# Mutating a nanobody against ferrous iron transport protein A

The surface this nanobody covers on ferrous iron transport protein A, from Proteocatella, combines the exposed edge of a β-strand with neighboring helices. It offers backbone hydrogen bonds, small nonpolar patches and positively charged side chains.

Target sequence: MPLSMAATNNEVTVMDFRGNSSVTRRLNELGLVKGTRIKVIQGSRNGSMLIKVLNSKLVINLSTAHGVIVA

Starting nanobody: EVQLQASGGGLVQAGGSLRLSCAASGRTFLIVLTAWFRQAPGKEREFVTAIVSSDGSTSYTDSVKGRFTISRDNAKNTVYLEMNSLKPEDTAVYYCATTQIFGEGGTGRGGQYDYWGQGTQVTVSS

Co-folded model of the target and the binder:
């Protein structure tokens, strides 16, 4: 499912990327790679969501998060 | 795509004020963070200030705290930089930039920004 649809407090794993290569590279540089576990700190709110990756918190636009496929 | 237009620069005497504007167009719903950077002749581009779209929280580089204020007008998709008590060392080309994703410690890094406006010149005479 898209990361944008993950609920608050869920943990999900990155499975694939559906965005263009430049966006995917940006996501990879910030720690989102296939197999990375994500904790959704705050689900969709005001066009963005807050996630925890490794020990970092990231703010991500919902349209961008939609291109991250998680399980 | 997001397009950014920075404007409002000019020549001003030390102690004066200016307001810069960064107007966004295109897919503006992608923007989660907007920042101002500046570059003086012969110097590296440096971070000035940023504002988070979702909650309006701000950060400032130390040299502008108390003198500069960043704000956002959601209806106009425009971010403003109010510059007061201007000093000759504030002379630079000012750039606005935005991103669709950021880490909470990375707002000051230019490489974190996806879209950049053309610069607007600010010149502060003594």

Residues are numbered sequentially along each chain, without an antibody numbering scheme. Every structure and binding effect described here is calculated, not measured.

At the start, the binder's CDR3 loop runs along the target strand, with Gln100, Phe102 and Glu104 pairing backbone to backbone with target Asn61, Val59 and Lys57. Binder Thr99, Ile101, Gln112 and Asp114 meet Arg26 on a target helix, while Phe29 and Val32 of CDR1 lie against target Asn61. Each mutant is built on and compared with the baseline, the best design up to that point.

## Q100E and F102Y

What happens when Q100E adds a charge and F102Y adds a hydroxyl along the paired stretch of CDR3?

Predicted binding is essentially unchanged, and neither mutation is kept. Binder Glu100 retains the hydrogen bonds to target Asn61 and Thr64 but no longer packs against Thr64. Tyr102 pairs with and rests on target Val59 just as phenylalanine does. Both mutations could be neutral, or their effects could cancel.

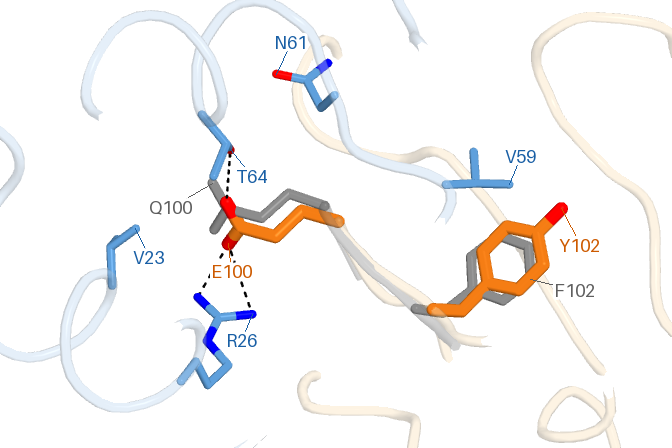
Q100E and F102Y near target Arg26, Val59, Asn61 and Thr64, with old side chains in gray, new ones in orange and target residues in blue. Each close-up shows one of several predicted models, with close polar atoms joined by dashes; some don't hold up in repeat predictions, and the text doesn't count them.

## G103D

What does G103D do by placing a side chain beside the target strand?

It is predicted to stabilize the complex and joins the baseline. Binder Gly103 only grazes target Lys57 and Leu58, whereas aspartate hydrogen-bonds to Ser56 and packs against Leu58. Its neighbor Glu104 also gains contact with target Val59. A short polar side chain seems to use space that glycine leaves empty.

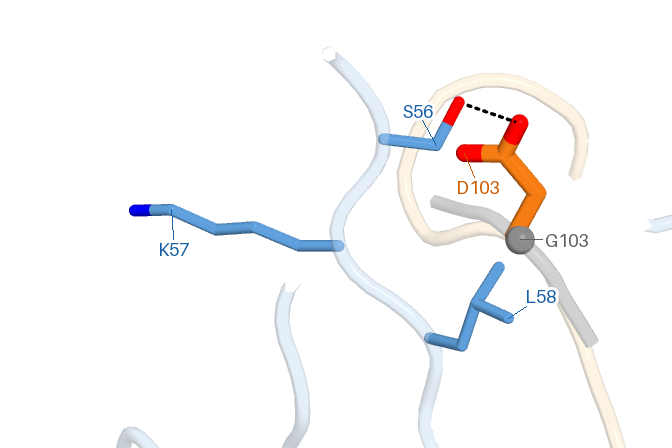
G103D with target Ser56, Lys57 and Leu58.

## Q112I

How does the binder respond to Q112I, which trades an amide for a branched hydrocarbon?

This mutation is expected to hurt and is dropped. Binder Gln112 makes a backbone hydrogen bond to target Arg26. The mutant cannot be placed reliably on the target, so its contacts are unknown. Isoleucine may be a poor neighbor for the charged tip of arginine.

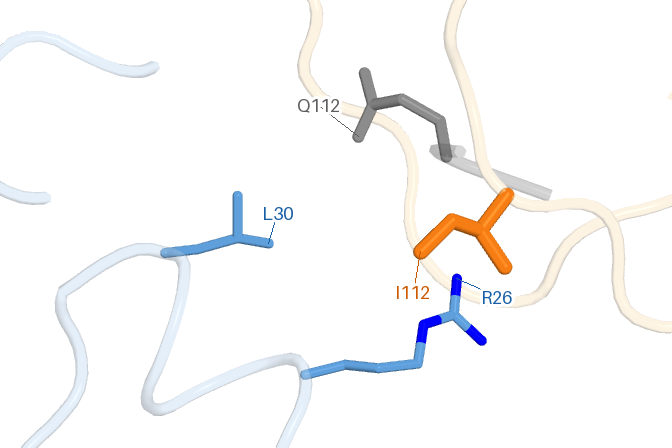
Q112I with target Arg26 and Leu30.

## T99Y

What follows when T99Y puts an aromatic ring near the start of CDR3?

Predicted binding is sharply reduced, so threonine stays. In this baseline, binder Thr99 only brushes target Arg26, and the tyrosine mutant has no dependable modelled position. Losing so light a contact hardly explains the result; the ring may crowd the loop or the target helix.

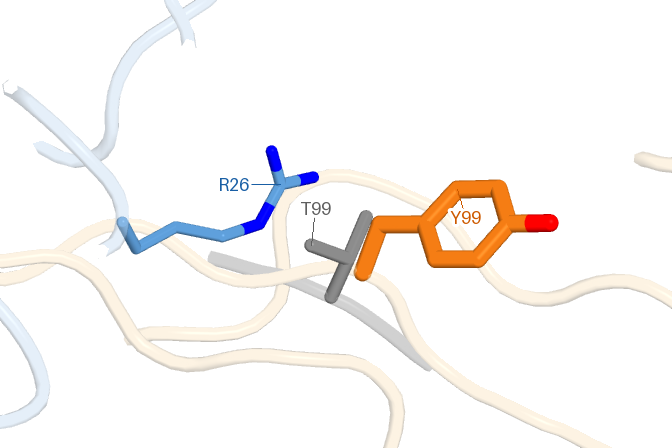
T99Y, overlaid on the baseline pose, with target Arg26.

## D114M

How does D114M fare, replacing an acid with a flexible nonpolar chain?

It is predicted to stabilize the complex greatly and is carried forward. Binder Asp114 forms a salt bridge with target Arg26, while methionine packs against the same residue. Arginine has a hydrocarbon stem as well as a charged tip. Covering it may be worth more here than a salt bridge whose partners must shed water to meet.

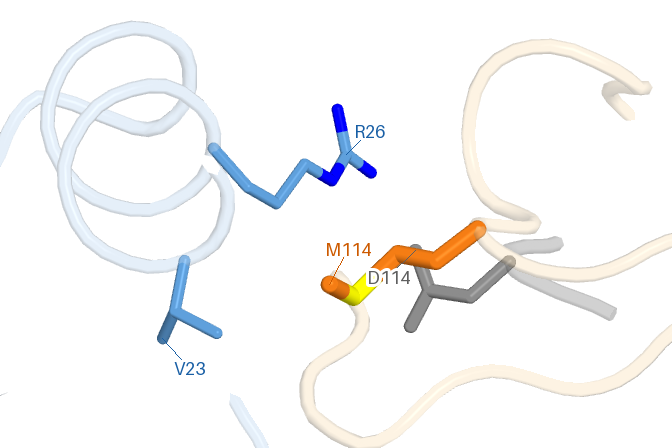
D114M with target Val23 and Arg26.

## L30H and E104R

What is the combined effect of L30H in CDR1 and E104R in CDR3?

Together they are expected to hurt badly, and both are discarded. Binder Leu30 lightly touches target Asn61, Ser63 and Thr64, while Glu104 pairs with the backbone of Lys57 and packs on Leu50 and Val59. The mutant yields no trustworthy arrangement. Arginine might be repelled by target Lys57, but the blame cannot be assigned to either mutation.

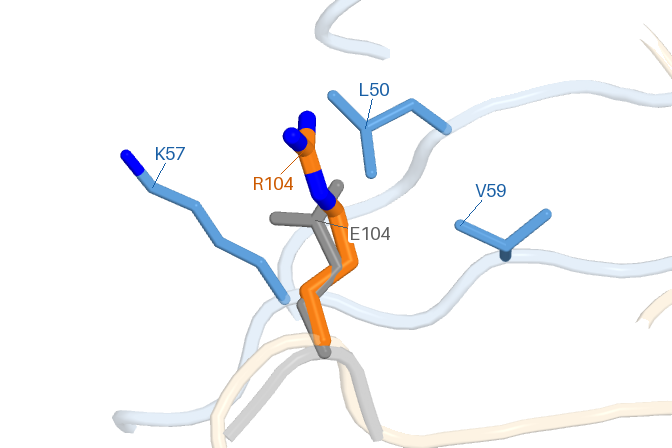
E104R with target Leu50, Lys57 and Val59.

## Q112R

What comes of Q112R, which gives this position a long, positive side chain?

Predicted binding falls steeply, and the baseline keeps glutamine. Binder Gln112 has its backbone hydrogen bond to target Arg26, but with arginine the placement of the nanobody becomes uncertain. Repulsion between like charges is a plausible cause.

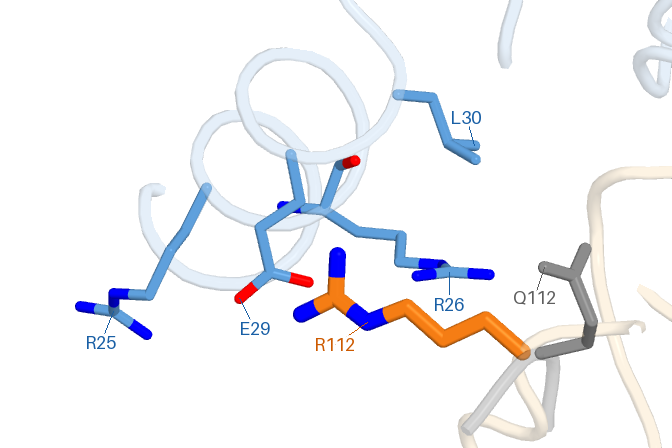
Q112R, overlaid on the baseline pose, with target Arg25, Arg26, Glu29 and Leu30.

## E104P

How does E104P, which stiffens the CDR3 backbone, affect the complex?

It is predicted to destabilize it severely and is set aside. Binder Pro104 still touches target Val59 but loses glutamate's backbone bond to Lys57 and packing on Leu50. Binder Asp103 also loses its bond to target Ser56. Proline has no backbone NH and fits strands poorly, so it probably frays the pairing. New packing by binder Gln100, Ile101 and Met114 does not make up the loss.

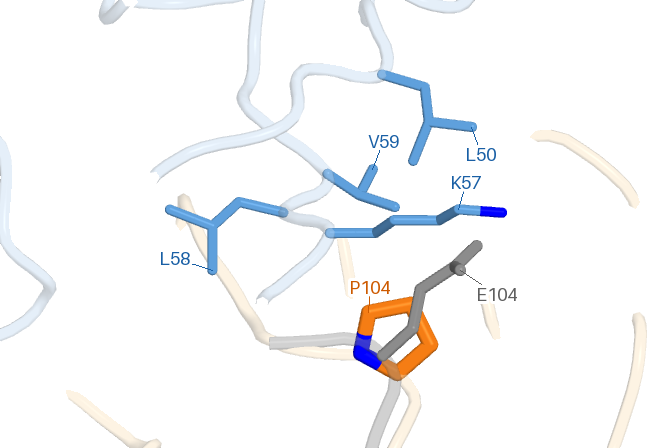
E104P with target Leu50, Lys57, Leu58 and Val59.

## F102D

What happens when F102D exchanges a ring for a small acid?

The exchange is expected to hurt greatly, so phenylalanine remains. Binder Phe102 both pairs with and packs on target Val59, and the mutant has no reliable pose. Aspartate could in principle make the same backbone bond, which suggests that the ring's nonpolar cover matters.

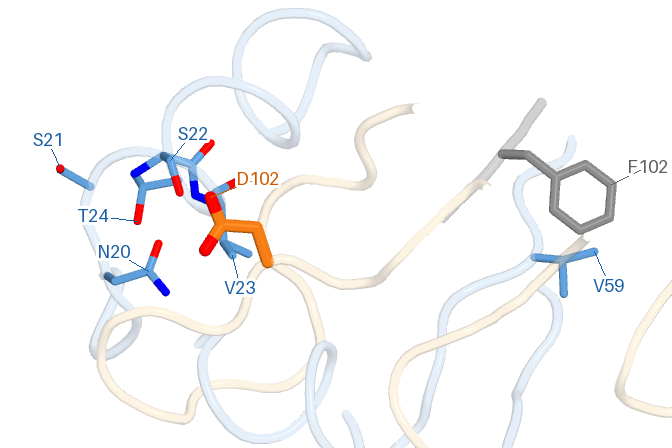
F102D, overlaid on the baseline pose, with target Asn20 through Thr24 and Val59.

## Q100E

What does Q100E do alone, in a baseline carrying G103D and D114M?

Predicted binding is improved, and the mutation is adopted. Like glutamine, binder Glu100 hydrogen-bonds to target Thr64 and to the backbone of Asn61. It also packs on Thr64, and binder Met114 now reaches target Val23. A carboxylate may accept the threonine's hydrogen bond better. The earlier neutral result could reflect either the accompanying F102Y or the different baseline.

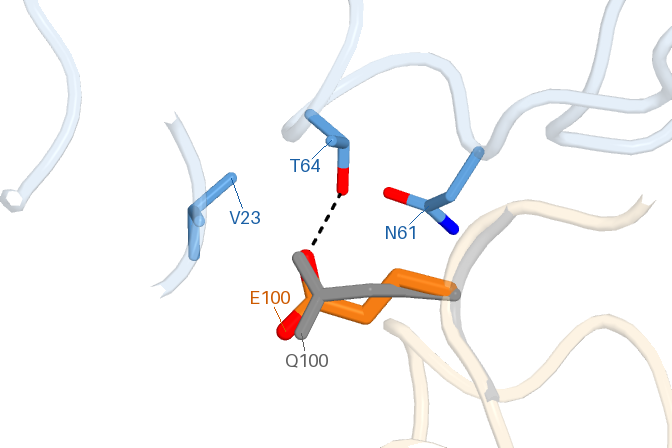
Q100E with target Val23, Asn61 and Thr64.

## F102I

How does F102I, an aliphatic replacement for the ring, compare?

It is predicted to destabilize the complex strongly and is not kept. Binder Phe102 lies against target Val59, but the isoleucine mutant cannot be positioned with confidence. Since aspartate also fares poorly and tyrosine is tolerated in a double mutant, the site seems to favor a broad aromatic face over hydrophobicity alone.

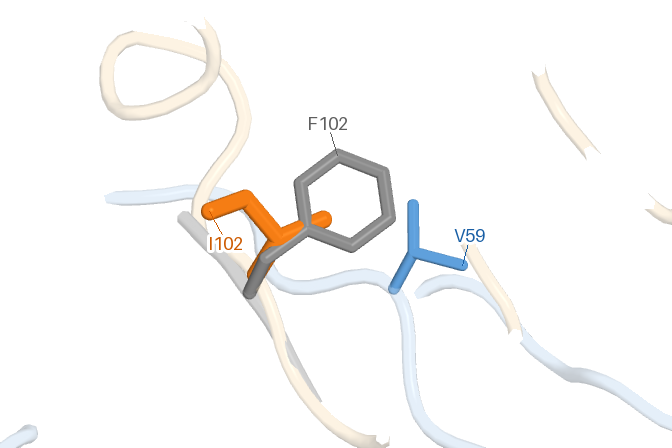
F102I with target Val59.

## V32I

What is the effect of V32I, which lengthens a CDR1 side chain by one carbon?

Predicted binding stays about the same, and valine is retained. Binder Val32 packs on target Asn61, and isoleucine extends that contact to Val59 and Ile60. There is evidently room for it, but touching more residues need not bring a gain.

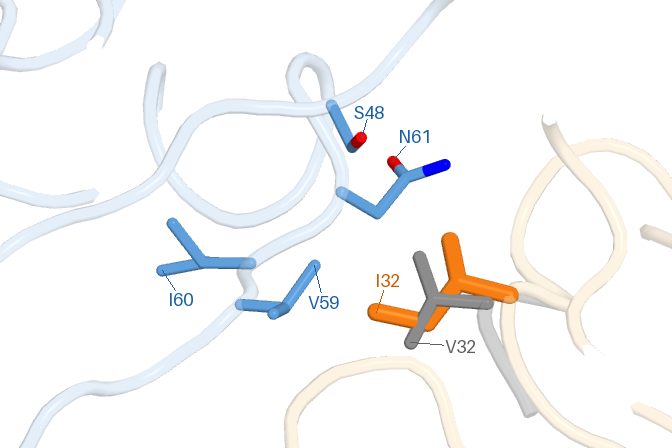
V32I with target Ser48, Val59, Ile60 and Asn61.

## E104P with Glu100 present

How does E104P behave now that the baseline includes Q100E?

Again it is expected to hurt badly and is rejected. Proline keeps contact with target Val59 but gives up Leu50 and the backbone bond to Lys57. Binder Asp103 lets go of target Ser56 and Leu58, and Gln112 loses a bond to Arg26, although Ile101 gains packing on Leu58. The repeated loss supports a need for intact strand pairing.

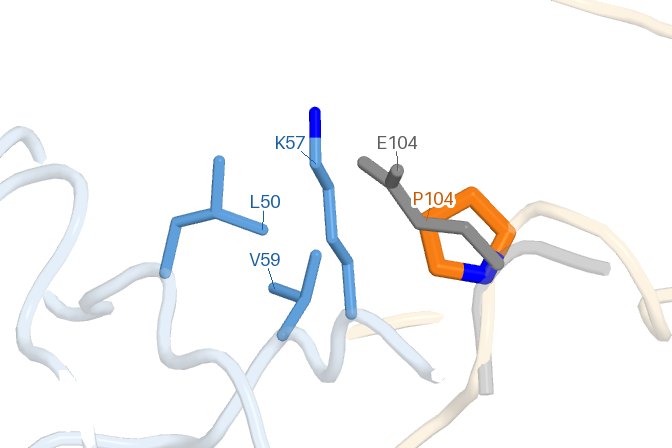
E104P with target Leu50, Lys57 and Val59.

## M114D

What happens when M114D restores the original aspartate?

Predicted binding is much reduced, so methionine stays. The salt bridge to target Arg26 returns in place of packing on Val23 and Arg26. Binder Ile101 gains contact with Arg26 and Ser54 with target Asn46, but Glu100 loses packing on Thr64, and Asp103 and Gly111 lose their bonds to Ser56 and Arg26. The reversal reinforces the inference that nonpolar packing suits this position.

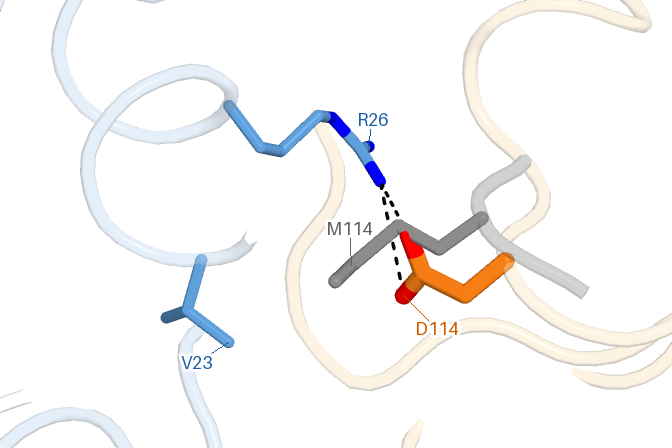
M114D with target Val23 and Arg26.

## G105R and Q112E

What do G105R and Q112E achieve by adding opposite charges to CDR3?

The pair is predicted to stabilize the complex, and both enter the baseline. Binder Glu112 forms a salt bridge with target Arg26 in place of glutamine's hydrogen bonds, while Glu104 loses packing on target Leu50. Position 105 has no persistent target contact before or after. The salt bridge is a tempting explanation, but neither mutation is tested alone, and Arg105 could act indirectly.

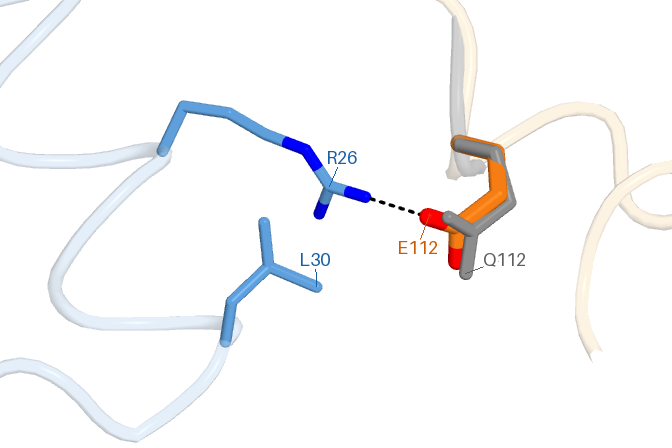
Q112E with target Arg26 and Leu30.

## L30R

How does L30R, a positive charge in CDR1, change the outcome?

It is expected to hurt severely, and leucine is kept. Binder Leu30 only skims target Asn61, Ser63 and Thr64, yet the mutant has no credible pose. Those faint contacts do not explain the loss. Leucine may help shape CDR1, which would also fit the poor result of the mutant containing L30H.

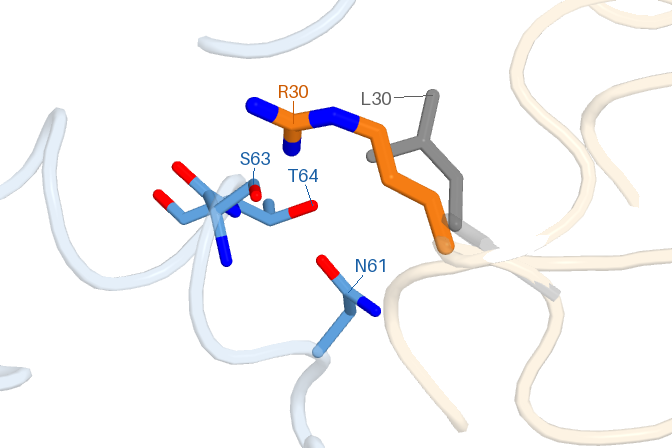
L30R, overlaid on the baseline pose, with target Asn61, Ser63 and Thr64.

## E112L

What does E112L do by swapping this acid for a nonpolar side chain?

Predicted binding is greatly reduced, so glutamate stays. The salt bridge to target Arg26 disappears, and leucine makes only glancing contact with target Arg26 and Leu30. Binder Glu104 and Met114 also lose packing on target Val59 and Val23, respectively. Taken with the isoleucine and arginine mutants, this suggests that position 112 needs a hydrogen-bond acceptor facing Arg26.

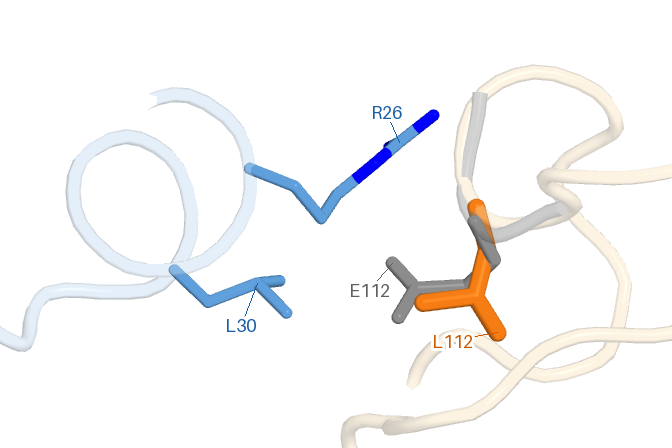
E112L with target Arg26 and Leu30.

## What this target wants from a binder

The best design carries Q100E, G103D, G105R, Q112E and D114M. Its predicted binding is much improved over the start, and its interface is modelled with confidence.

Final nanobody: EVQLQASGGGLVQAGGSLRLSCAASGRTFLIVLTAWFRQAPGKEREFVTAIVSSDGSTSYTDSVKGRFTISRDNAKNTVYLEMNSLKPEDTAVYYCATTEIFDERGTGRGGEYMYWGQGTQVTVSS

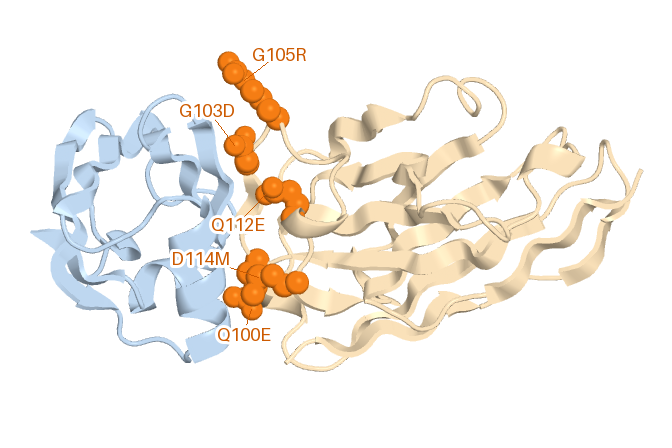
The whole final complex, with the target in pale blue, the binder in pale orange and side chains that differ from the start as orange spheres.

The predictions favor a CDR3 that pairs through binder positions 100, 102 and 104 with the backbone of target Asn61, Val59 and Lys57. Along this stretch they favor glutamate at 100 for target Thr64, an aromatic ring at 102 over Val59, and aspartate at 103 for Ser56 and Leu58. Binder Ile101 adds packing on target Leu30 and Ile60, and Phe29 and Val32 support the contact around Asn61.

Around target Arg26, the predictions favor different chemistry at different binder positions: an acceptor such as glutamate at 112, and nonpolar methionine at 114, which also covers target Val23. They argue against proline at 104, aspartate or isoleucine at 102, nonpolar or positive side chains at 112, and aspartate at 114. Even lightly engaged binder positions call for care, since tyrosine at 99 and arginine at 30 are both expected to hurt badly.